Mutating a minibinder against a Bacillus DUF5082 protein

The target is a DUF5082 domain-containing protein from Bacillus.

Target sequence: MCKASKYIKEIESKVNELNAIKKKVDEDIEFYRKEVSRTDKEFSEFYHDLEVAVFNACEGWSLSKRGQTILIERRKVKCEYEKLRMIRDTLGKSLLSVDKEAIKTIENAKRRINKTNNNLIKWKSESKKNHLKAI

Starting binder sequence: NELSDEEFERAILRILRKFKRLFENKDDSEDDEEELEEIKEEFRELAKQHPDPEAKRFAEVMASWVDAFR

The predicted pose of the binder on its target:
Amino acid sequence: MCKASKYIKEIESKVNELNAIKKKVDEDIEFYRKEVSRTDKEFSEFYHDLEVAVFNACEGWSLSKRGQTILIERRKVKCEYEKLRMIRDTLGKSLLSVDKEAIKTIENAKRRINKTNNNLIKWKSESKKNHLKAI
Amino acid sequence: NELSDEEFERAILRILRKFKRLFENKDDSEDDEEELEEIKEEFRELAKQHPDPEAKRFAEVMASWVDAFR
Repeated sequence: MCKASKYIKEIESKVNELNAIKKKVDEDIEFYRKEVSRTDKEFSEFYHDLEVAVFNACEGWSLSKRGQTILIERRKVKCEYEKLRMIRDTLGKSLLSVDKEAIKTIENAKRRINKTNNNLIKWKSESKKNHLKAI
Repeated sequence: NELSDEEFERAILRILRKFKRLFENKDDSEDDEEELEEIKEEFRELAKQHPDPEAKRFAEVMASWVDAFR
């Protein structure tokens, strides 16, 4: 394998690795989006129960701690969701542009290398024929 | 004059309804942030007014919901 082909294959491998990371980030964003929705539902259901409950100060404290626990969980998953979205937005602008153009450039480079190799083989063959004729 | 248990519960639920509206309709405006701080202070003031340590702890945990919500 020539050095040009080796470098093209190495670049292609790195582009594929970046695309795999982007896909995993998208999957994790969807996971945390669902977790935020779950905790929103959990708090809304808890809030409805609290709204209709009759409670004393001790029961109220216990209920308030349950609500606090749900809100802390919600904050955790919302924070993870938002951080991953910031990464995707940053990587998406770079990776989307590079991803499309990098693939096109890699395919164009492969075609040009193959054309050059075929032209070189043809030239060598014609050069050998012409040398033998001159003899 | 100390709040009765019934007055305290009604005050808790009144302030809680303000928090619920923000929870359901939040849009991260500066007006929402000011209202959240007002809710937090209302719970803290309610805690100061009640002599029972358990009621104070209850109101203080409710005030902390604002911090957990953010």

Every structure here is computed rather than measured, as is every verdict on whether a mutation strengthens binding, weakens it or leaves it alone.

What does F23Y do in the binder's first helix? In silico, the mutant is level with the starting design. The binder's Phe23 rests against the target's Asp40, Phe43 and Arg74. Tyrosine keeps those neighbours, reaches target Leu71 and forms hydrogen bonds with Asp40 and Arg74. These bonds may only repay the cost of taking polar groups out of water. The starting design remains the running best.

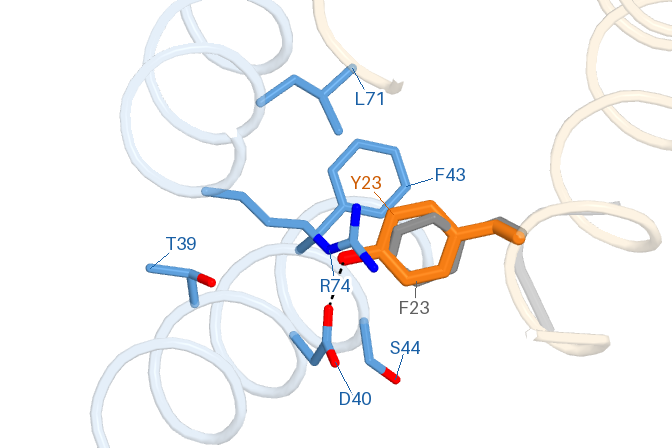
F23Y beside target Asp40, Phe43, Leu71 and Arg74, with the old side chain in gray, the new one in orange and target residues in blue. Only one of the repeated predictions is pictured each time, with dashes for its possible hydrogen bonds; the text counts only contacts that most of the models share.

What about E38R, a charge reversal in the second helix? It makes no real difference to the prediction. Neither glutamate nor arginine holds a lasting contact with the target from here, which probably explains the indifference to charge. The binder keeps Glu38.

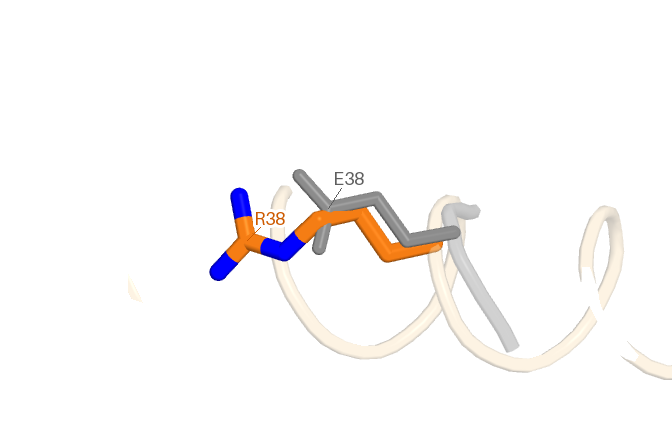
E38R, with no target residue near enough to be drawn.

How does the first helix take L13F + F23E? This mutant underperforms the running best in silico by a wide margin. Beforehand, binder Leu13 only grazes target Phe55, while Phe23 lies against target Asp40, Phe43 and Arg74. Afterwards, the binder cannot be placed reliably. Trading an aromatic ring for a negative charge beside Asp40 is a plausible cause, but the two mutations are not tested separately. Both are dropped.

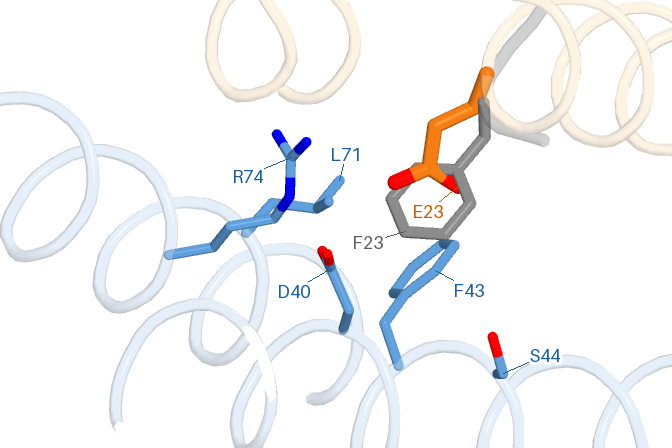
F23E laid onto the earlier design's pose, near target Asp40, Phe43 and Arg74.

What comes of K20Y, also in the first helix? It far outperforms the running best in silico. Binder Lys20 leans on target Tyr47 and forms a salt bridge with Glu51. Tyrosine gives up the bridge, but lies against target Phe43, Ser44 and Tyr47 and hydrogen-bonds to Ser44. Elsewhere, binder Phe69 meets target Arg74. A rigid ring with a polar tip seems to suit this aromatic patch better than a flexible, charged chain. K20Y is carried forward.

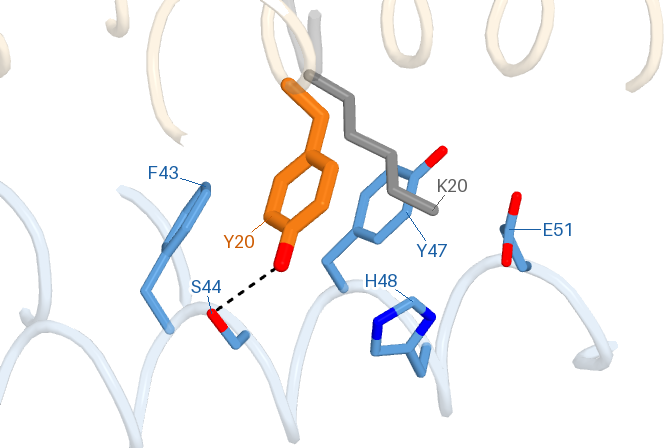
K20Y among target Phe43, Ser44, Tyr47, His48 and Glu51.

What happens with V61W + R70E, in the third helix and at the binder's end? In silico, the pair heavily underperforms the running best. Binder Val61 sits against target Ser64, Lys65 and Gln68, and Arg70 just brushes target Arg75. The mutant has no trustworthy docked arrangement, so its contacts are unknown. Tryptophan may be too bulky to fit against the target helix, although the charge reversal could contribute. Neither is kept.

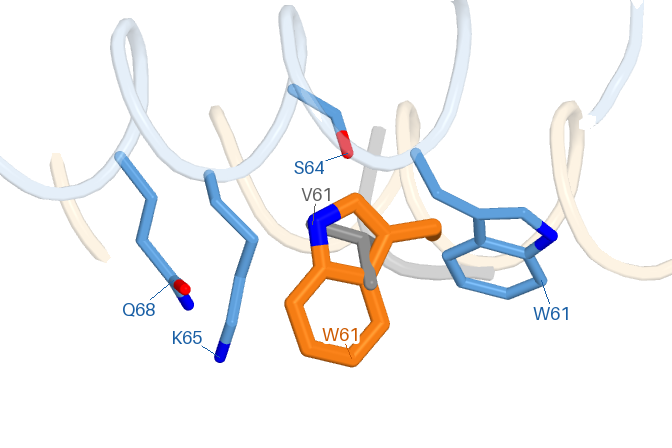
V61W with target Trp61, Ser64, Lys65 and Gln68.

How does Y20A, a second substitution at that first-helix position, fare? The mutant underperforms sharply in silico. Alanine still touches target Tyr47, but loses the tyrosine's contacts with Phe43 and Ser44, including the hydrogen bond. This supports the idea that K20Y helps through what the tyrosine adds, beyond simply removing a lysine. Tyr20 stays in the binder.

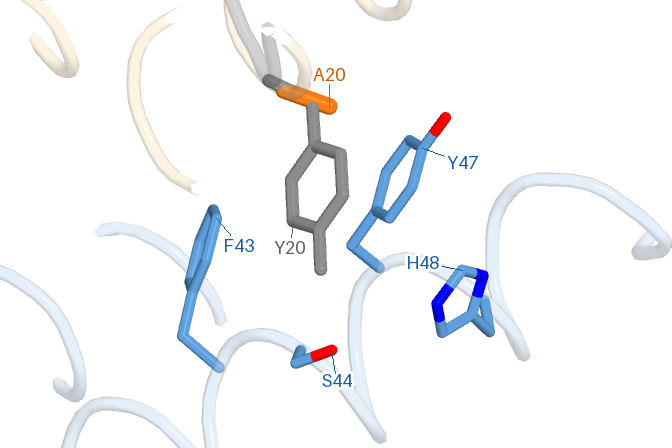
Y20A facing target Phe43, Ser44, Tyr47 and His48.

What if F58K + A68D puts two charges into the third helix? The result underperforms the running best in silico. Binder Phe58 nestles among target Phe55, Gly60, Trp61 and Ser64, of which lysine retains only Trp61. At binder position 68, aspartate exchanges alanine's contact with target Leu71 for a hydrogen bond to Gln68 and a backbone hydrogen bond with Arg75.

The whole binder also shifts. Its first helix gains some contacts, but Tyr20 loses its hydrogen bond to target Ser44, and binder Leu16 and Phe19 leave target Tyr47 and Phe43, respectively. Charges probably fit these largely nonpolar spots poorly, though the blame cannot be divided. The running best is unchanged.

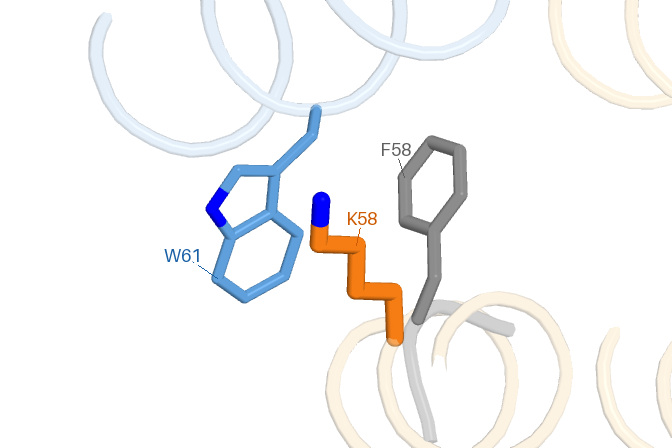
F58K beside target Trp61, with the old binder laid onto the new pose.

What is the effect of D52W, in the loop before the third helix? It underperforms in silico, and by a lot. Binder Asp52 makes only glancing contact with target Ala57, and tryptophan finds no stable partner on the target. The contacts do not explain so large a loss. The mutation is discarded.

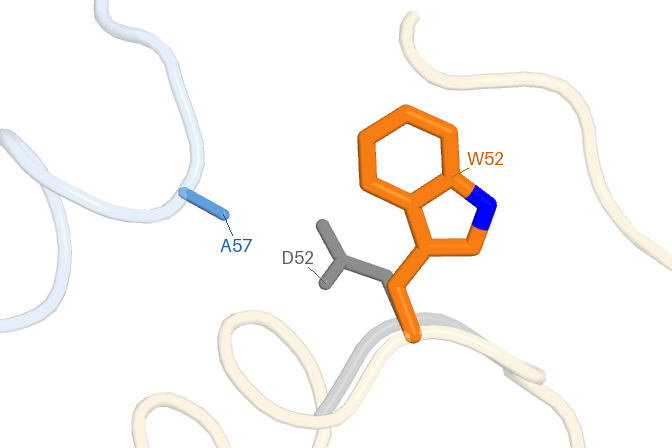
D52W near target Ala57.

Back in the first helix, where does L13K lead? This mutant outperforms the running best in silico. In that design, binder Leu13 merely skims target Leu50 and Glu51. Lysine hydrogen-bonds to the backbone of target Glu51 and Ala53 and lies along Glu51 and Phe55, while binder Arg17 also comes against Glu51. A target helix gives way to a loop here, and helix ends tend to expose carbonyl oxygens, which probably welcome lysine's amine. L13K joins K20Y in the running best.

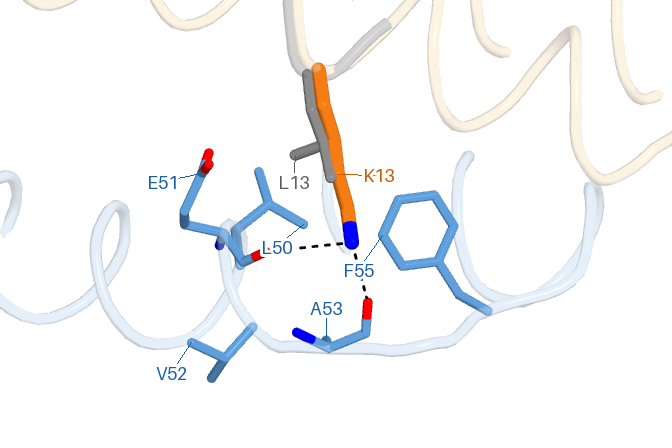
L13K alongside target Leu50, Glu51, Ala53 and Phe55.

How does the third helix respond to F58M? The mutant roughly ties with the running best in silico. Methionine preserves the phenylalanine's contacts with target Phe55, Gly60 and Trp61 but lets go of Ser64. Binder Glu54 and Val61 pick up target Ala57 and Gln68, respectively, and binder Leu16 loses target Tyr47. A flexible hydrophobic chain can apparently stand in for the ring, but without a gain, the binder keeps Phe58.

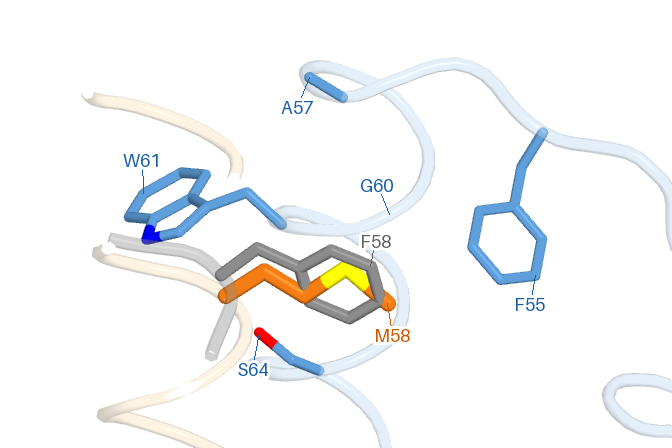
F58M among target Phe55, Ala57, Gly60, Trp61 and Ser64.

What does E9I + L16A bring to the first helix? Together, the mutations outperform the running best in silico. Isoleucine touches target Phe55, as Glu9 did, and a nonpolar side chain may be a better partner for that ring. Binder Leu16 contacts target Tyr47 and Leu50, whereas alanine hardly reaches Tyr47. Elsewhere, binder Val61 gains target Gln68, and binder Arg17 parts from target Glu51. The benefit could come from either mutation or both, and both are carried forward.

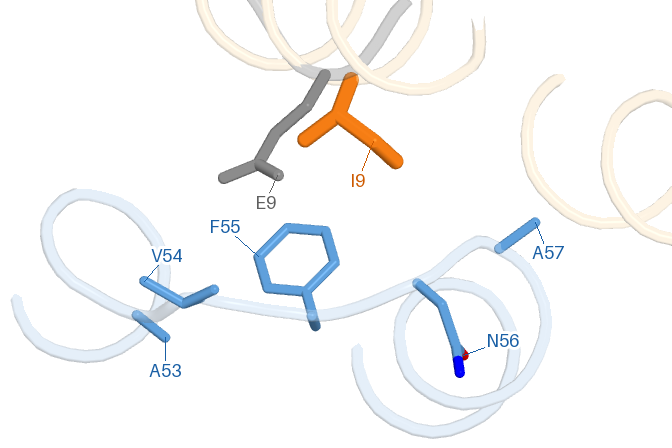
E9I next to target Ala53, Val54, Phe55, Asn56 and Ala57.

And D28E + E60Q, in a loop and the third helix? The computed outcome is essentially unchanged. One mutation lengthens an acidic side chain and the other removes a charge, but neither position engages the target consistently, before or after. The pair is left behind.

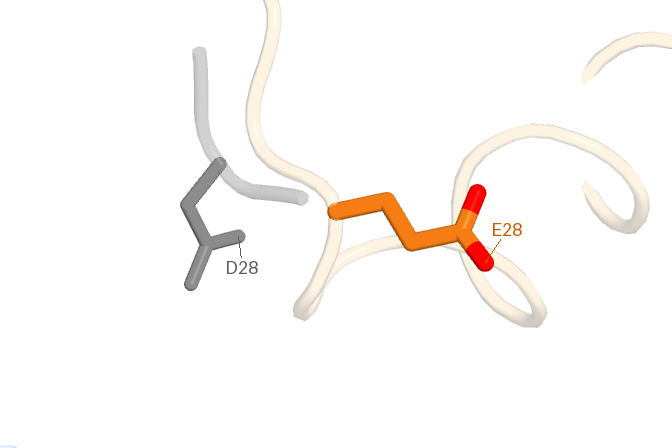
D28E with the old binder laid onto the new pose and no target residue close enough to draw.

What follows from A68L, near the end of the third helix? It performs on a par with the running best in silico. Alanine touches only target Leu71, while leucine also reaches Gln68 and Ile72. However, binder Phe23 loses target Leu71 and binder Lys26 loses target Asp40, so the gains and losses may cancel. The binder retains Ala68.

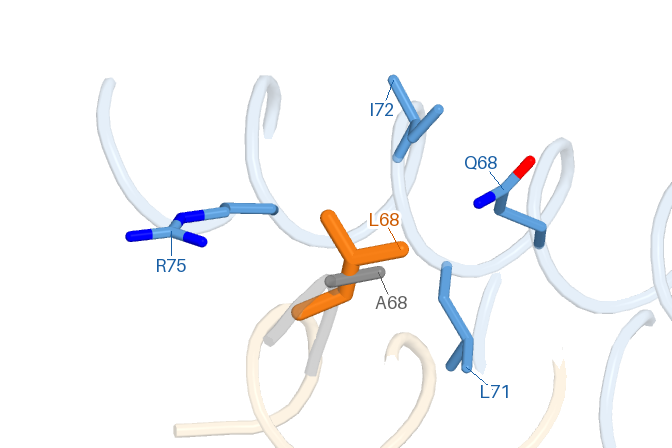
A68L against target Gln68, Leu71, Ile72 and Arg75.

How does F58M fare now that E9I + L16A is in place? Again it about matches the running best in silico. Methionine stays with target Ala57, Gly60 and Trp61, but this time gives up Phe55 as well as Ser64. Binder Glu54 gains target Ala57, and binder Lys26 loses target Asp40. Hydrophobic cover over Gly60 and Trp61, shared by both methionine mutants, may be what counts most here. The mutation is not adopted.

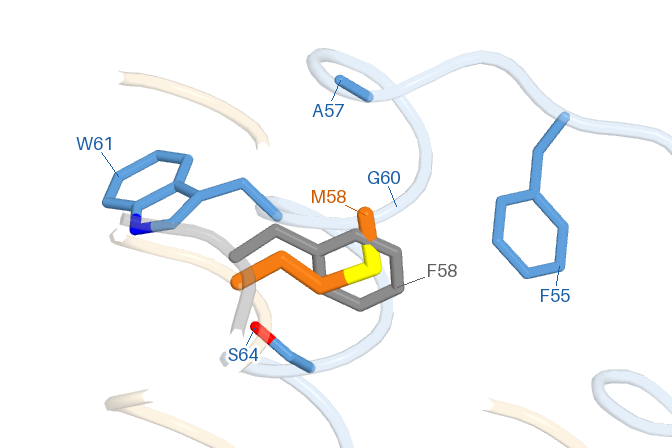
F58M in the updated binder, with target Phe55, Ala57, Gly60, Trp61 and Ser64.

What does E54D, a shorter acid early in the third helix, change? Predicted binding stays much the same. Glutamate only brushes target Ala57 and Cys58, and aspartate settles more closely against both. With the same charge and no new hydrogen bond, the difference is presumably too small to matter. The running best keeps Glu54.

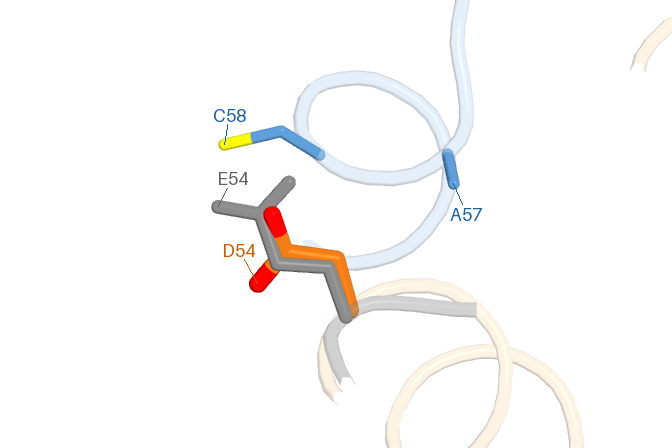
E54D beside target Ala57 and Cys58.

What happens when V61G removes a side chain from the third helix? In silico, the mutant comes out about even with the running best. Valine's contacts with target Ser64, Lys65 and Gln68 give way to faint ones with Trp61 and Ser64. Binder Trp65 gains target Leu50, while binder Phe69 loses target Arg74. The valine thus appears dispensable despite sitting in the interface, but glycine offers no advantage and is not kept.

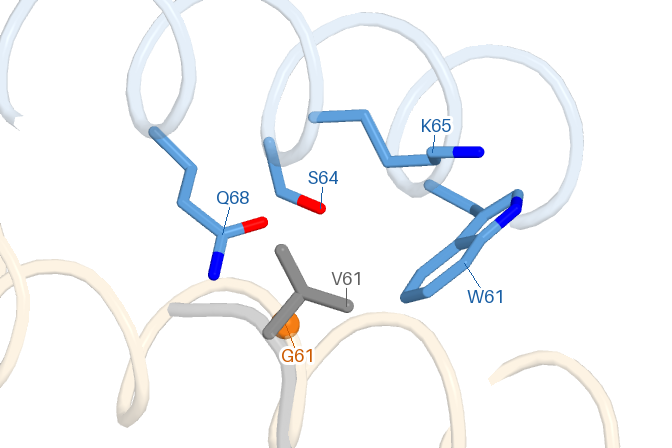
V61G facing target Trp61, Ser64, Lys65 and Gln68.

The best design overall carries E9I + L13K + L16A + K20Y. It far outperforms the starting design in silico, and its interface is predicted with confidence.

Final binder sequence: NELSDEEFIRAIKRIARKFYRLFENKDDSEDDEEELEEIKEEFRELAKQHPDPEAKRFAEVMASWVDAFR

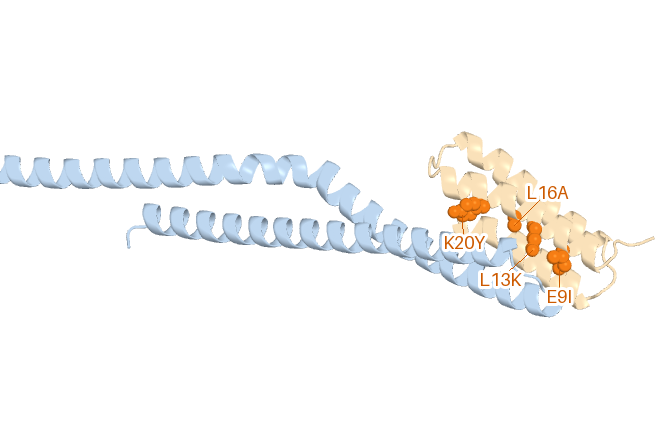
The whole final complex, with the target in pale blue, the binder in pale orange and the side chains that differ from the start as orange spheres.

Against this target, the predictions favor a binder that presents two helices rich in aromatic residues. On the first, the clearest preference is for tyrosine at position 20, spanning target Phe43, Tyr47 and His48 and hydrogen-bonding to Ser44. Lysine is favored at 13, within reach of the target backbone at Glu51 and Ala53. Binder Ile9, beside target Phe55, and a small Ala16 are favored as a pair. Position 23 accepts phenylalanine or tyrosine.

On the third helix, the predictions favor a sizeable hydrophobic residue at 58, either phenylalanine or methionine, against target Gly60 and Trp61. Valine or glycine serves at 61, and alanine or leucine at 68. Binder Phe19 and Trp65 both lie against target Phe43 and Leu71, and binder Ser64 hydrogen-bonds to target Gln68. These look central to the modelled interface, though no mutant tests them.

The predictions argue against alanine at binder position 20 and tryptophan at 52. They also disfavor L13F + F23E, F58K + A68D and V61W + R70E. Those results belong to the pairs, but they suggest keeping charges away from positions 23, 58 and 68, and bulk away from 61.